# Designing a minibinder against a Listeriaceae transglycosylase

The binder covers a surface with two parts: a set of strands with exposed backbone edges, and a helical face where hydrophobic side chains lie among lysines and arginine. The target is a transglycosylase from Listeriaceae, possibly just one domain of it, and the binder has 63 residues.

Target sequence: MAETLANCDGCRKDFKIKYIKTTRKPDIQIMYFKCKYCKKIYISSATDADMRKEQVEIKMMMREANQLAANTAIPDWQIKNKWDHIESKKQRLTFRIKTLGNRYKEELR

Starting binder: DRIRIFFDRDSAIIIIEDDDEEYVFTINFREDPSTWLFFDRADIWIWIFRDGDDIYVFIDDDN

Predicted structure:
């Protein structure tokens, strides 16, 4: 992974992102990182196995949609339908991640 | 191949340094509550969204 720095919105100091992974039950993964100075927590993901497959699927669909948009032979309506489908999947997945994240965020403190 | 992220209340600023050039992206949480950013020069995916006071940040830089 490339070196990633974040500027903390709690204390305004720069820190290097180091992911912490914790698991609950066999298939739930919580990934997060902390500002090392003020200990503010940033949740990276809260997912089960099906959600992780969905993340990979959405990435592949977005890459495919970008490739189709570069092809002038593809009708605009077909590209729009693909993006509408992707957006629907993104919104549903975002809601599921928020639900799991809210369940577990207090114990990460 | 270096990423810097500045978090603000309503936005995030992402700076990607690649081949001695700086690429700056601004994400406005008010306009797009869930943003996937793809920087294809280095195959970097960033997914950021906000839920109240919490900011969710997923960075996938290939592999």
């Amino acid at each position: 992974m490339a070196e990633t720095l974040a500027n903390c919105d709690g204390c305004r100091k720069d820190f290097k992102i180091k992911y912490i992974k914790t698991t609950r039950k066999p298939d739930i993964q919580i990934m997060y990182f902390k500002c090392k100075y003020c200990k503010k927590i940033y949740i990276s993901s809260a997912t089960d196995a099906d959600m992780r497959k969905e993340q990979v699927e959405i990435k592949m669909m977005m890459r495919e949609a970008n490739q189709l948009a570069a092809n002038t032979a593809i009708p605009d309506w077909q590209i729009k339908n693909k993006w509408d489908h992707i957006e629907s999947k993104k919104q549903r997945l975002t809601f599921r991640i928020k639900t799991l994240g809210n369940r577990y965020k207090e114990e990460l403190r | 191949d270096r990423i810097r992220i500045f978090f603000d209340r309503d936005s995030a600023i992402i700076i990607i340094e690649d081949d001695d050039e700086e690429y700056v992206f601004t994400i406005n949480f008010r306009e797009d509550p869930s943003t996937w950013l793809f920087f294809d020069r280095a195959d970097i995916w960033i997914w950021i969204f906000r839920d109240g006071d919490d900011i969710y940040v997923f960075i996938d830089d290939d592999n």

All structures and effects on binding here are computed estimates, and none has been measured. Replacements always refer to the binder, and each variant is built on the running best and compared with it.

## Variant 1

What do D8R and F38L do together?

Predicted affinity increases, and both are carried forward. On the binder's first strand, Asp8 has no steady contact, whereas Arg8 hydrogen-bonds to target Asn7 and rests against Arg12 despite their like charges. On the fourth strand, Phe38 only grazes target Arg63 and Asn66, while Leu38 packs against Met62. Either replacement could be responsible.

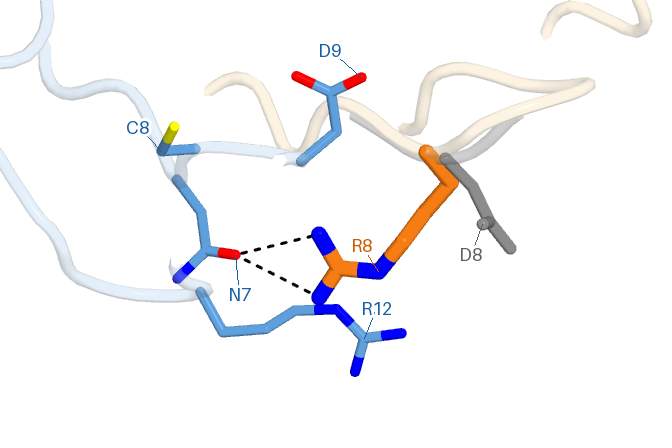
D8R near target Asn7 and Arg12, with the old side chain gray, the new one orange and target residues blue. Here and below, any dashes link polar atoms that lie close in one sampled model; the description keeps to bonds found in a majority of the models.

## Variant 2

How does D43E, on the fifth strand, fare?

Predicted affinity is about the same, so the running best stays. Both acids form a salt bridge with target Arg63, suggesting that either length can reach it.

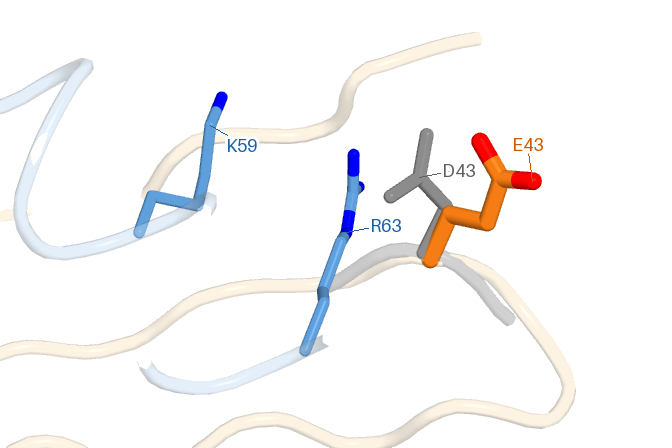
D43E beside target Lys59 and Arg63.

## Variant 3

What follows from L38I with D54E?

This variant is predicted to bind more weakly and is set aside. Ile38 still meets target Met62. On the sixth strand, Asp54 forms salt bridges with target Lys105 and Arg109, but the longer Glu54 bridges only to Arg109 and simply rests against Lys105. That loss may matter, though neither replacement is isolated.

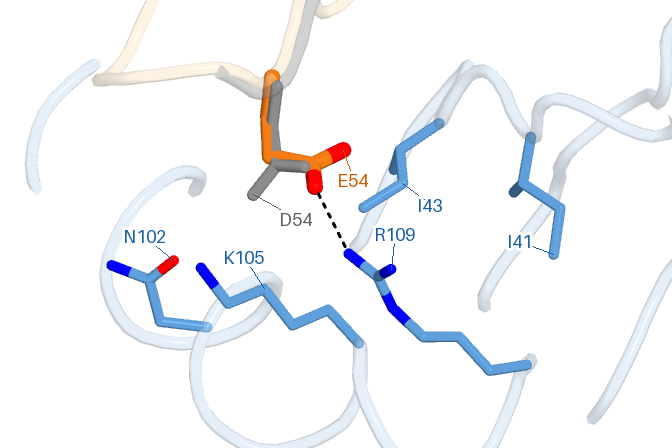
D54E with target Lys105 and Arg109.

## Variant 4

What happens with F7N?

The variant is far inferior by the score and is dropped. Binder Phe7 packs against target Ala6, Asp9, Phe33 and Tyr42 while its backbone pairs with target Asn7. With asparagine, the binder cannot be placed reliably. A small polar group probably cannot substitute for the ring in this partly aromatic site.

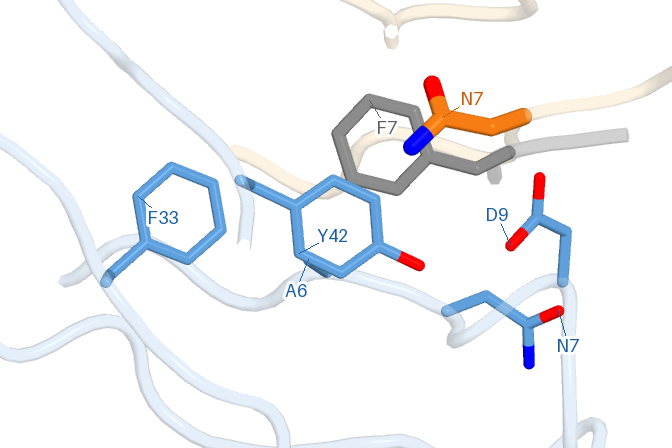
F7N among target Ala6, Asp9, Phe33 and Tyr42.

## Variant 5

What is the effect of F58N, on the sixth strand?

Tighter binding is predicted, making this the running best. Phe58 only brushes target Ser44, Ser45 and Gln55, whereas Asn58 hydrogen-bonds to the Ser44 backbone. That bond may help in this setting, even though binder Leu38 loses contact with target Met62.

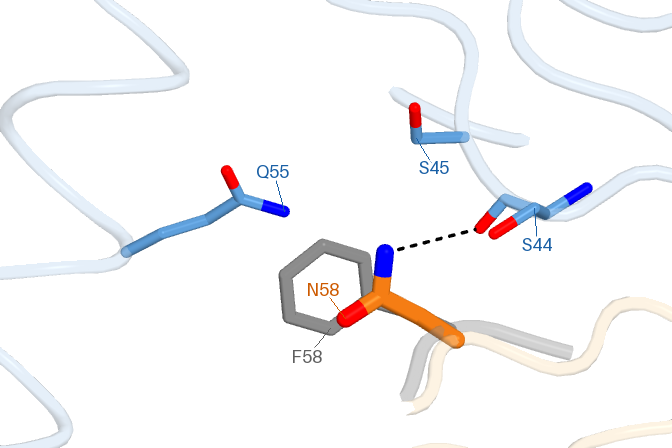
F58N near target Ser44, Ser45 and Gln55.

## Variant 6

How does W45F, on the fifth strand, compare?

The score is essentially level, and the replacement is not adopted. Both rings pack against target Lys59 and Met62, so the smaller seems sufficient. Elsewhere, the binder gains some packing but loses Asn58's hydrogen bond.

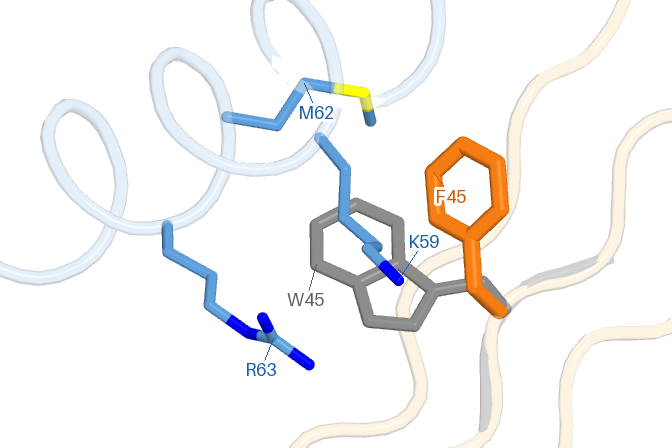
W45F against target Lys59 and Met62.

## Variant 7

What if W45F comes with D10N?

The pair is superior by the score and joins the running best. Phe45 retains tryptophan's partners, while binder Leu38 gains target Met62 and Arg63, and Asn58 loses its hydrogen bond. Since W45F alone is neutral, D10N seems to matter, by itself or in combination. The contacts do not explain why, as neither residue at this loop position steadily touches the target.

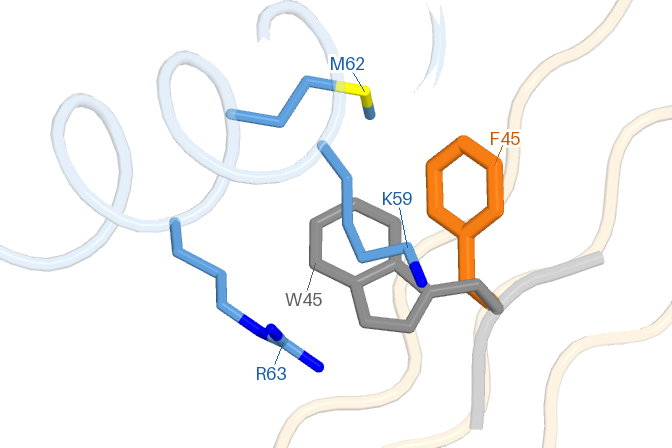
W45F with target Lys59, Met62 and Arg63.

## Variant 8

What comes of I3W and D43Y?

Predicted affinity decreases sharply, and neither is kept. Like isoleucine, Trp3 packs against target Thr4 and pairs with the strand backbone. Uncharged Tyr43 merely leans on target Arg63, where aspartate makes a salt bridge. Binder Ser34 also loses its hydrogen bond to target Thr94. The missing charge is a plausible cause, but it is not tested alone.

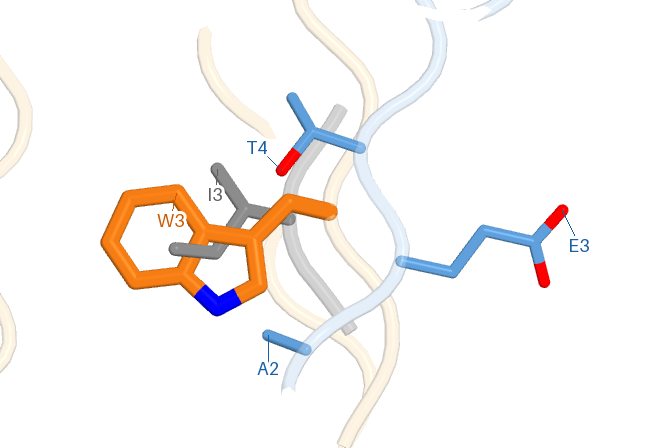
I3W beside target Glu3 and Thr4.

## Variant 9

How do F7P, D51W and V57K fare together?

They are predicted to bind much more weakly and are discarded. No dependable pose emerges. Proline lacks both Phe7's ring and the backbone NH used in strand pairing. Tryptophan removes the acid that touches target Lys98 and hydrogen-bonds to Asn102, and lysine brings charge to where valine meets target Phe33. Any of these could contribute.

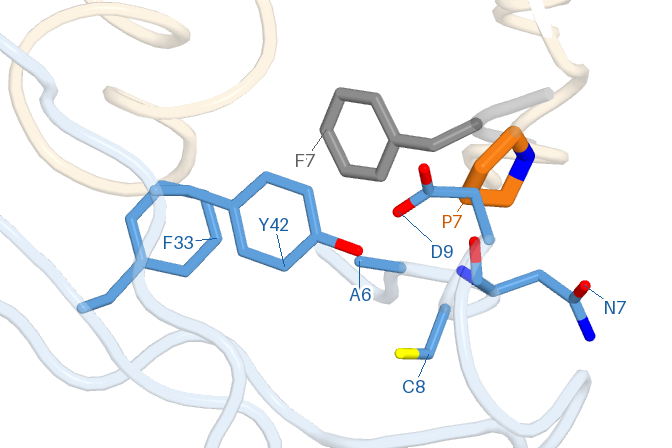
F7P overlaid on the earlier pose, near target Asn7, Phe33 and Tyr42.

## Variant 10

What does the loop replacement D40E do?

Predicted affinity hardly moves, leaving the running best in place. Asp40 hydrogen-bonds to target Asn66, while the longer Glu40 only packs against it. Binder Asp62 also loses a salt bridge to target Arg63. Neither bond appears decisive.

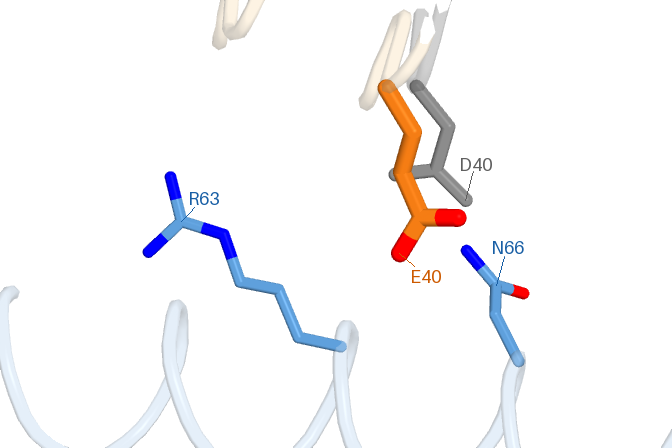
D40E near target Arg63 and Asn66.

## Variant 11

What is the result of V57R?

A large decrease in predicted affinity rules it out. Val57 packs against target Phe33, and its backbone bonds to Ile43 and Ser44. With arginine, the binder's position becomes uncertain. A long, charged side chain probably fits poorly at this hydrophobic spot beside the paired strands.

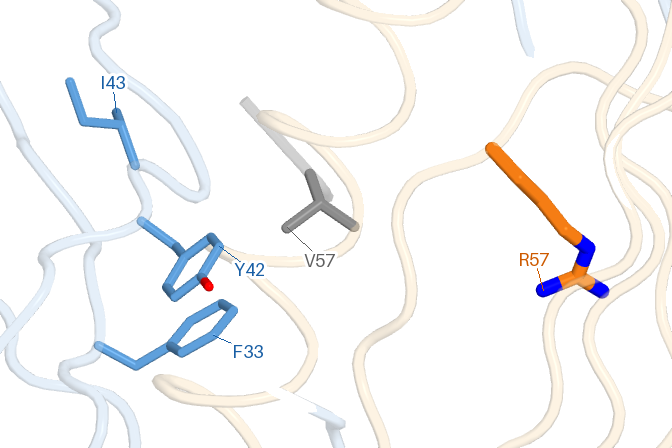
V57R overlaid on the earlier pose, with target Phe33, Tyr42 and Ile43.

## Variant 12

How does W47F, on the fifth strand, turn out?

It is predicted to bind more tightly and is carried forward. Trp47 touches target Gln55, Leu93, Thr94 and Ile97, while Phe47 keeps only Gln55 and Ile97. However, binder Asp43 gains a salt bridge to target Lys59, and Asn58 regains its bond to target Ser44, although binder Asp62 loses target Arg63. The smaller ring may let the sheet settle more favorably.

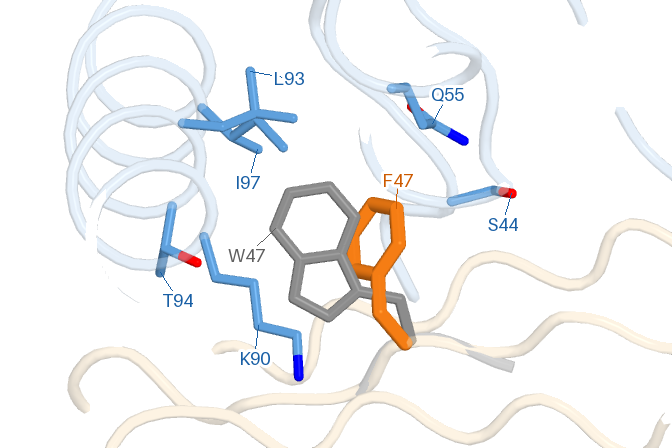
W47F among target Gln55, Leu93, Thr94 and Ile97.

## Variant 13

What happens when F6L, F49R and D61E are combined?

The combination is far inferior by the score and is not retained. Its pose is unreliable. Beforehand, Phe6 touches target Asn7, Asp61 touches Ala2, and Phe49 lies against Thr94, Ile97 and Lys98. Arginine seems ill suited beside a hydrophobic residue and a lysine, but the blame cannot be assigned.

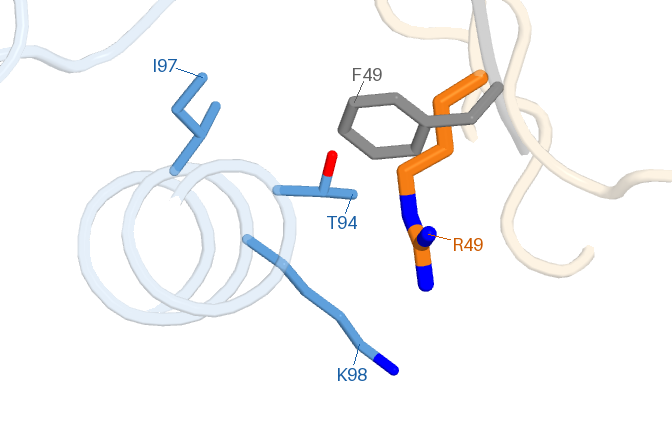
F49R with target Thr94, Ile97 and Lys98.

## Variant 14

What about I3Q with D53A?

Predicted binding is much weaker, so both are dropped. No convincing complex is modelled. Ile3 packs against target Thr4 and pairs with the Leu5 backbone, while the loop residue Asp53 scarcely reaches target Lys40. Losing either a strand-favoring hydrophobic residue or a loop acid might be responsible.

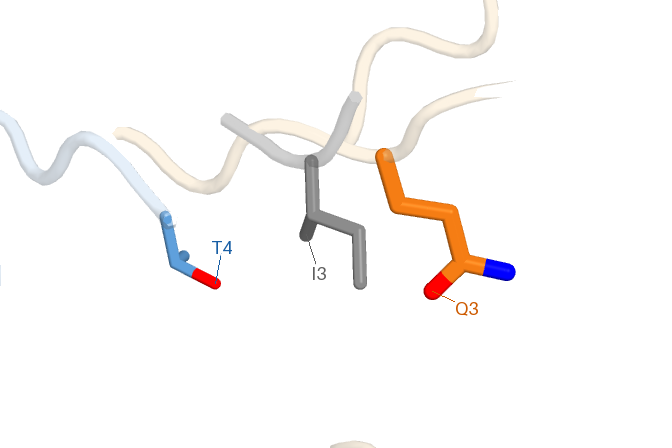
I3Q overlaid on the earlier pose, beside target Thr4.

## Variant 15

How does F7I compare?

Predicted affinity decreases, and phenylalanine stays. Ile7 still packs against target Asp9 and Tyr42 and adds a backbone bond to Asp9, but it loses Ala6 and Phe33. Binder Ile55 also loses its pairing with target Ile43. Hydrophobicity seems to preserve the pose, with the ring needed to fill the site.

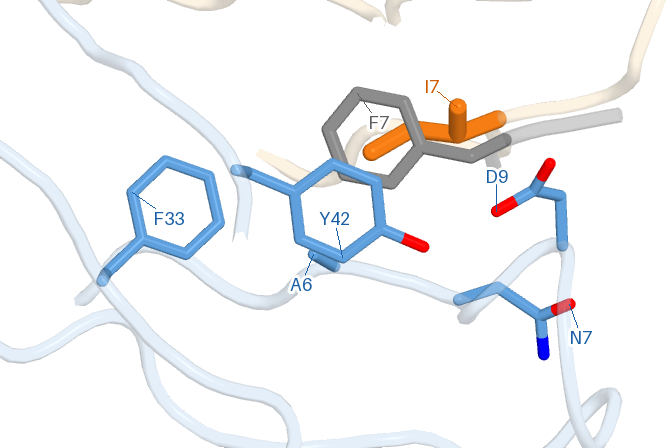
F7I among target Ala6, Asp9, Phe33 and Tyr42.

## Variant 16

What do R9A and L38I do together?

The variant is far inferior by the score and is left behind. Loop position 9 hardly touches target Asp9 with either residue. Ile38 keeps target Met62 but loses Arg63, and binder Asp43, Phe45 and Phe47 each lose a contact. Isoleucine's branching may disturb the packing, consistent with variant 3, but L38I is never tried alone.

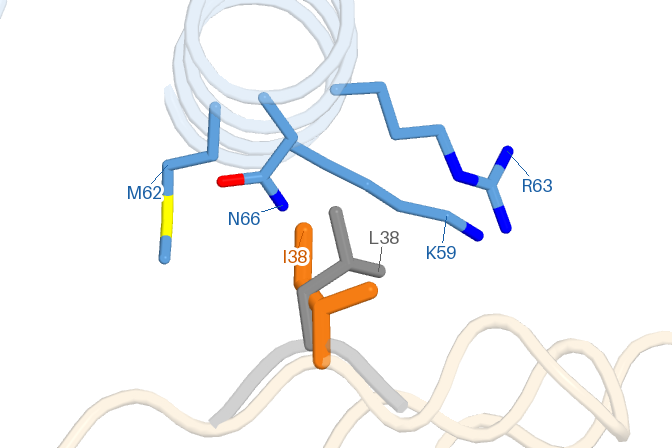
L38I near target Met62 and Arg63.

## Variant 17

What does D1P do at the binder's N-terminus?

Predicted affinity is practically unchanged, and so is the running best. Aspartate skims target Glu3, and proline skims Ala2 and Glu3. This end apparently contributes little.

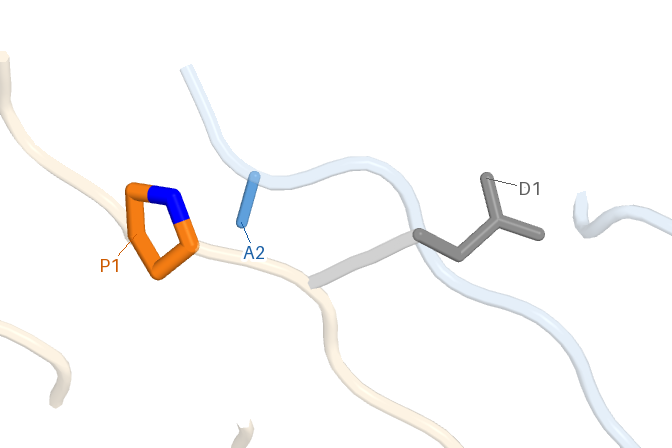
D1P beside target Ala2, with the old binder overlaid on the new pose.

## Variant 18

How do I5V, V57L and N58F fare as a set?

Predicted affinity increases, and all three are kept. Val5 preserves backbone pairing with target Leu5 and Asn7 but gives up packing against Thr4. Leu57 retains valine's contacts with target Phe33, Ile43 and Ser44. Phe58 returns, surrendering asparagine's hydrogen bond, which is evidently dispensable here. Leucine may fill its site better, but the contacts do not explain the gain.

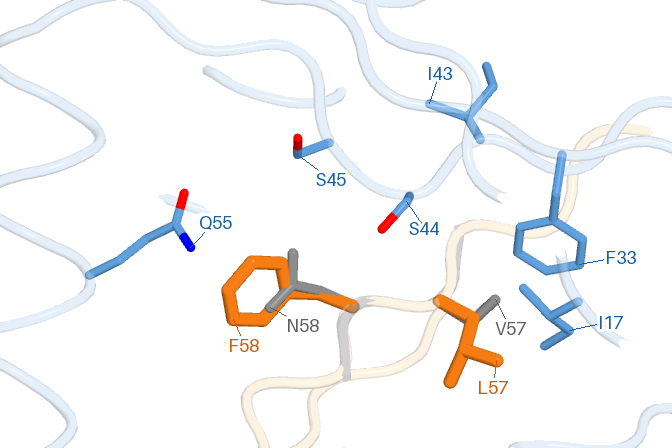
V57L and N58F near target Phe33, Ile43, Ser44 and Gln55.

## Variant 19

What follows from R8I with D53Y?

Much weaker binding is predicted, and the running best stands. The binder has no trustworthy placement. Isoleucine cannot reproduce Arg8's side-chain hydrogen bonding near target Asn7, and tyrosine replaces a loop acid that only grazes target Lys40. Their effects cannot be separated.

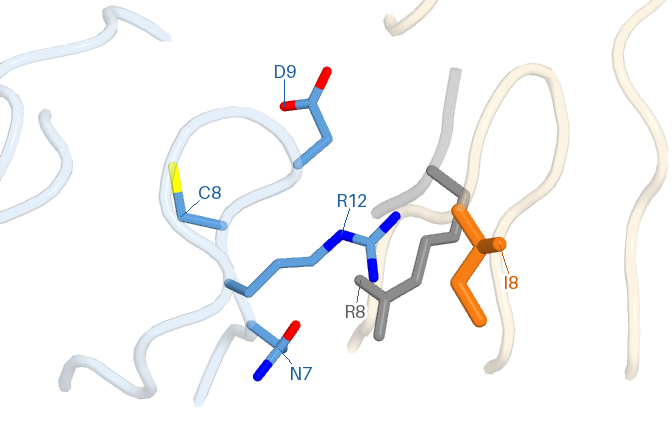
R8I overlaid on the earlier pose, near target Asn7 and Arg12.

## The overall best design

Variant 18 is the overall best, far superior to the start by the score and with a confidently predicted interface. It carries I5V, D8R, D10N, F38L, W45F, W47F and V57L.

Final binder: DRIRVFFRRNSAIIIIEDDDEEYVFTINFREDPSTWLLFDRADIFIFIFRDGDDIYLFIDDDN

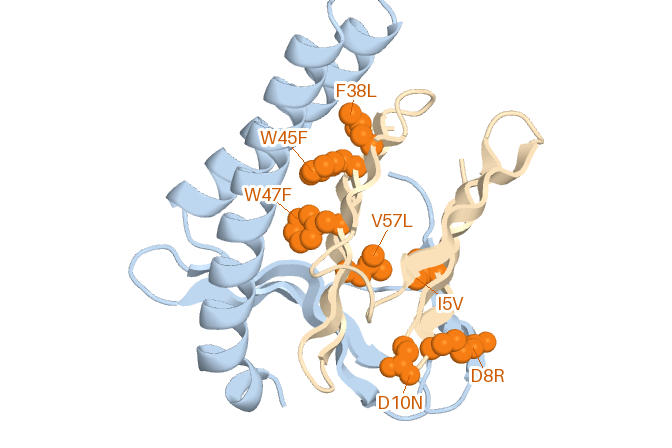
The final complex, with the target pale blue, the binder pale orange and side chains that differ from the start as orange spheres.

## What this target wants

The predictions favor backbone pairing on both sides: binder positions 3, 5 and 7 along the target's N-terminal strand, and positions 55 and 57 with target Ile43. Beside these strands, they favor phenylalanine at binder position 7 and an aliphatic residue at 57, both against target Phe33.

Against the helices, the favored binder presents Trp36, Leu38, Phe45, Phe47, Phe49 and Tyr56 to the surface around target Met62 and Ile97. Larger is not always better, since phenylalanine matches tryptophan at 45 and beats it at 47. Binder acids at 43, 54, 60 and 62 complement target Lys59, Arg63 and Lys105.

The clearest things to avoid are asparagine or isoleucine at binder position 7 and arginine at 57. Combined replacements also suggest, less firmly, keeping Ile3, Arg8, Leu38, Phe49, Asp53 and an acid at 43.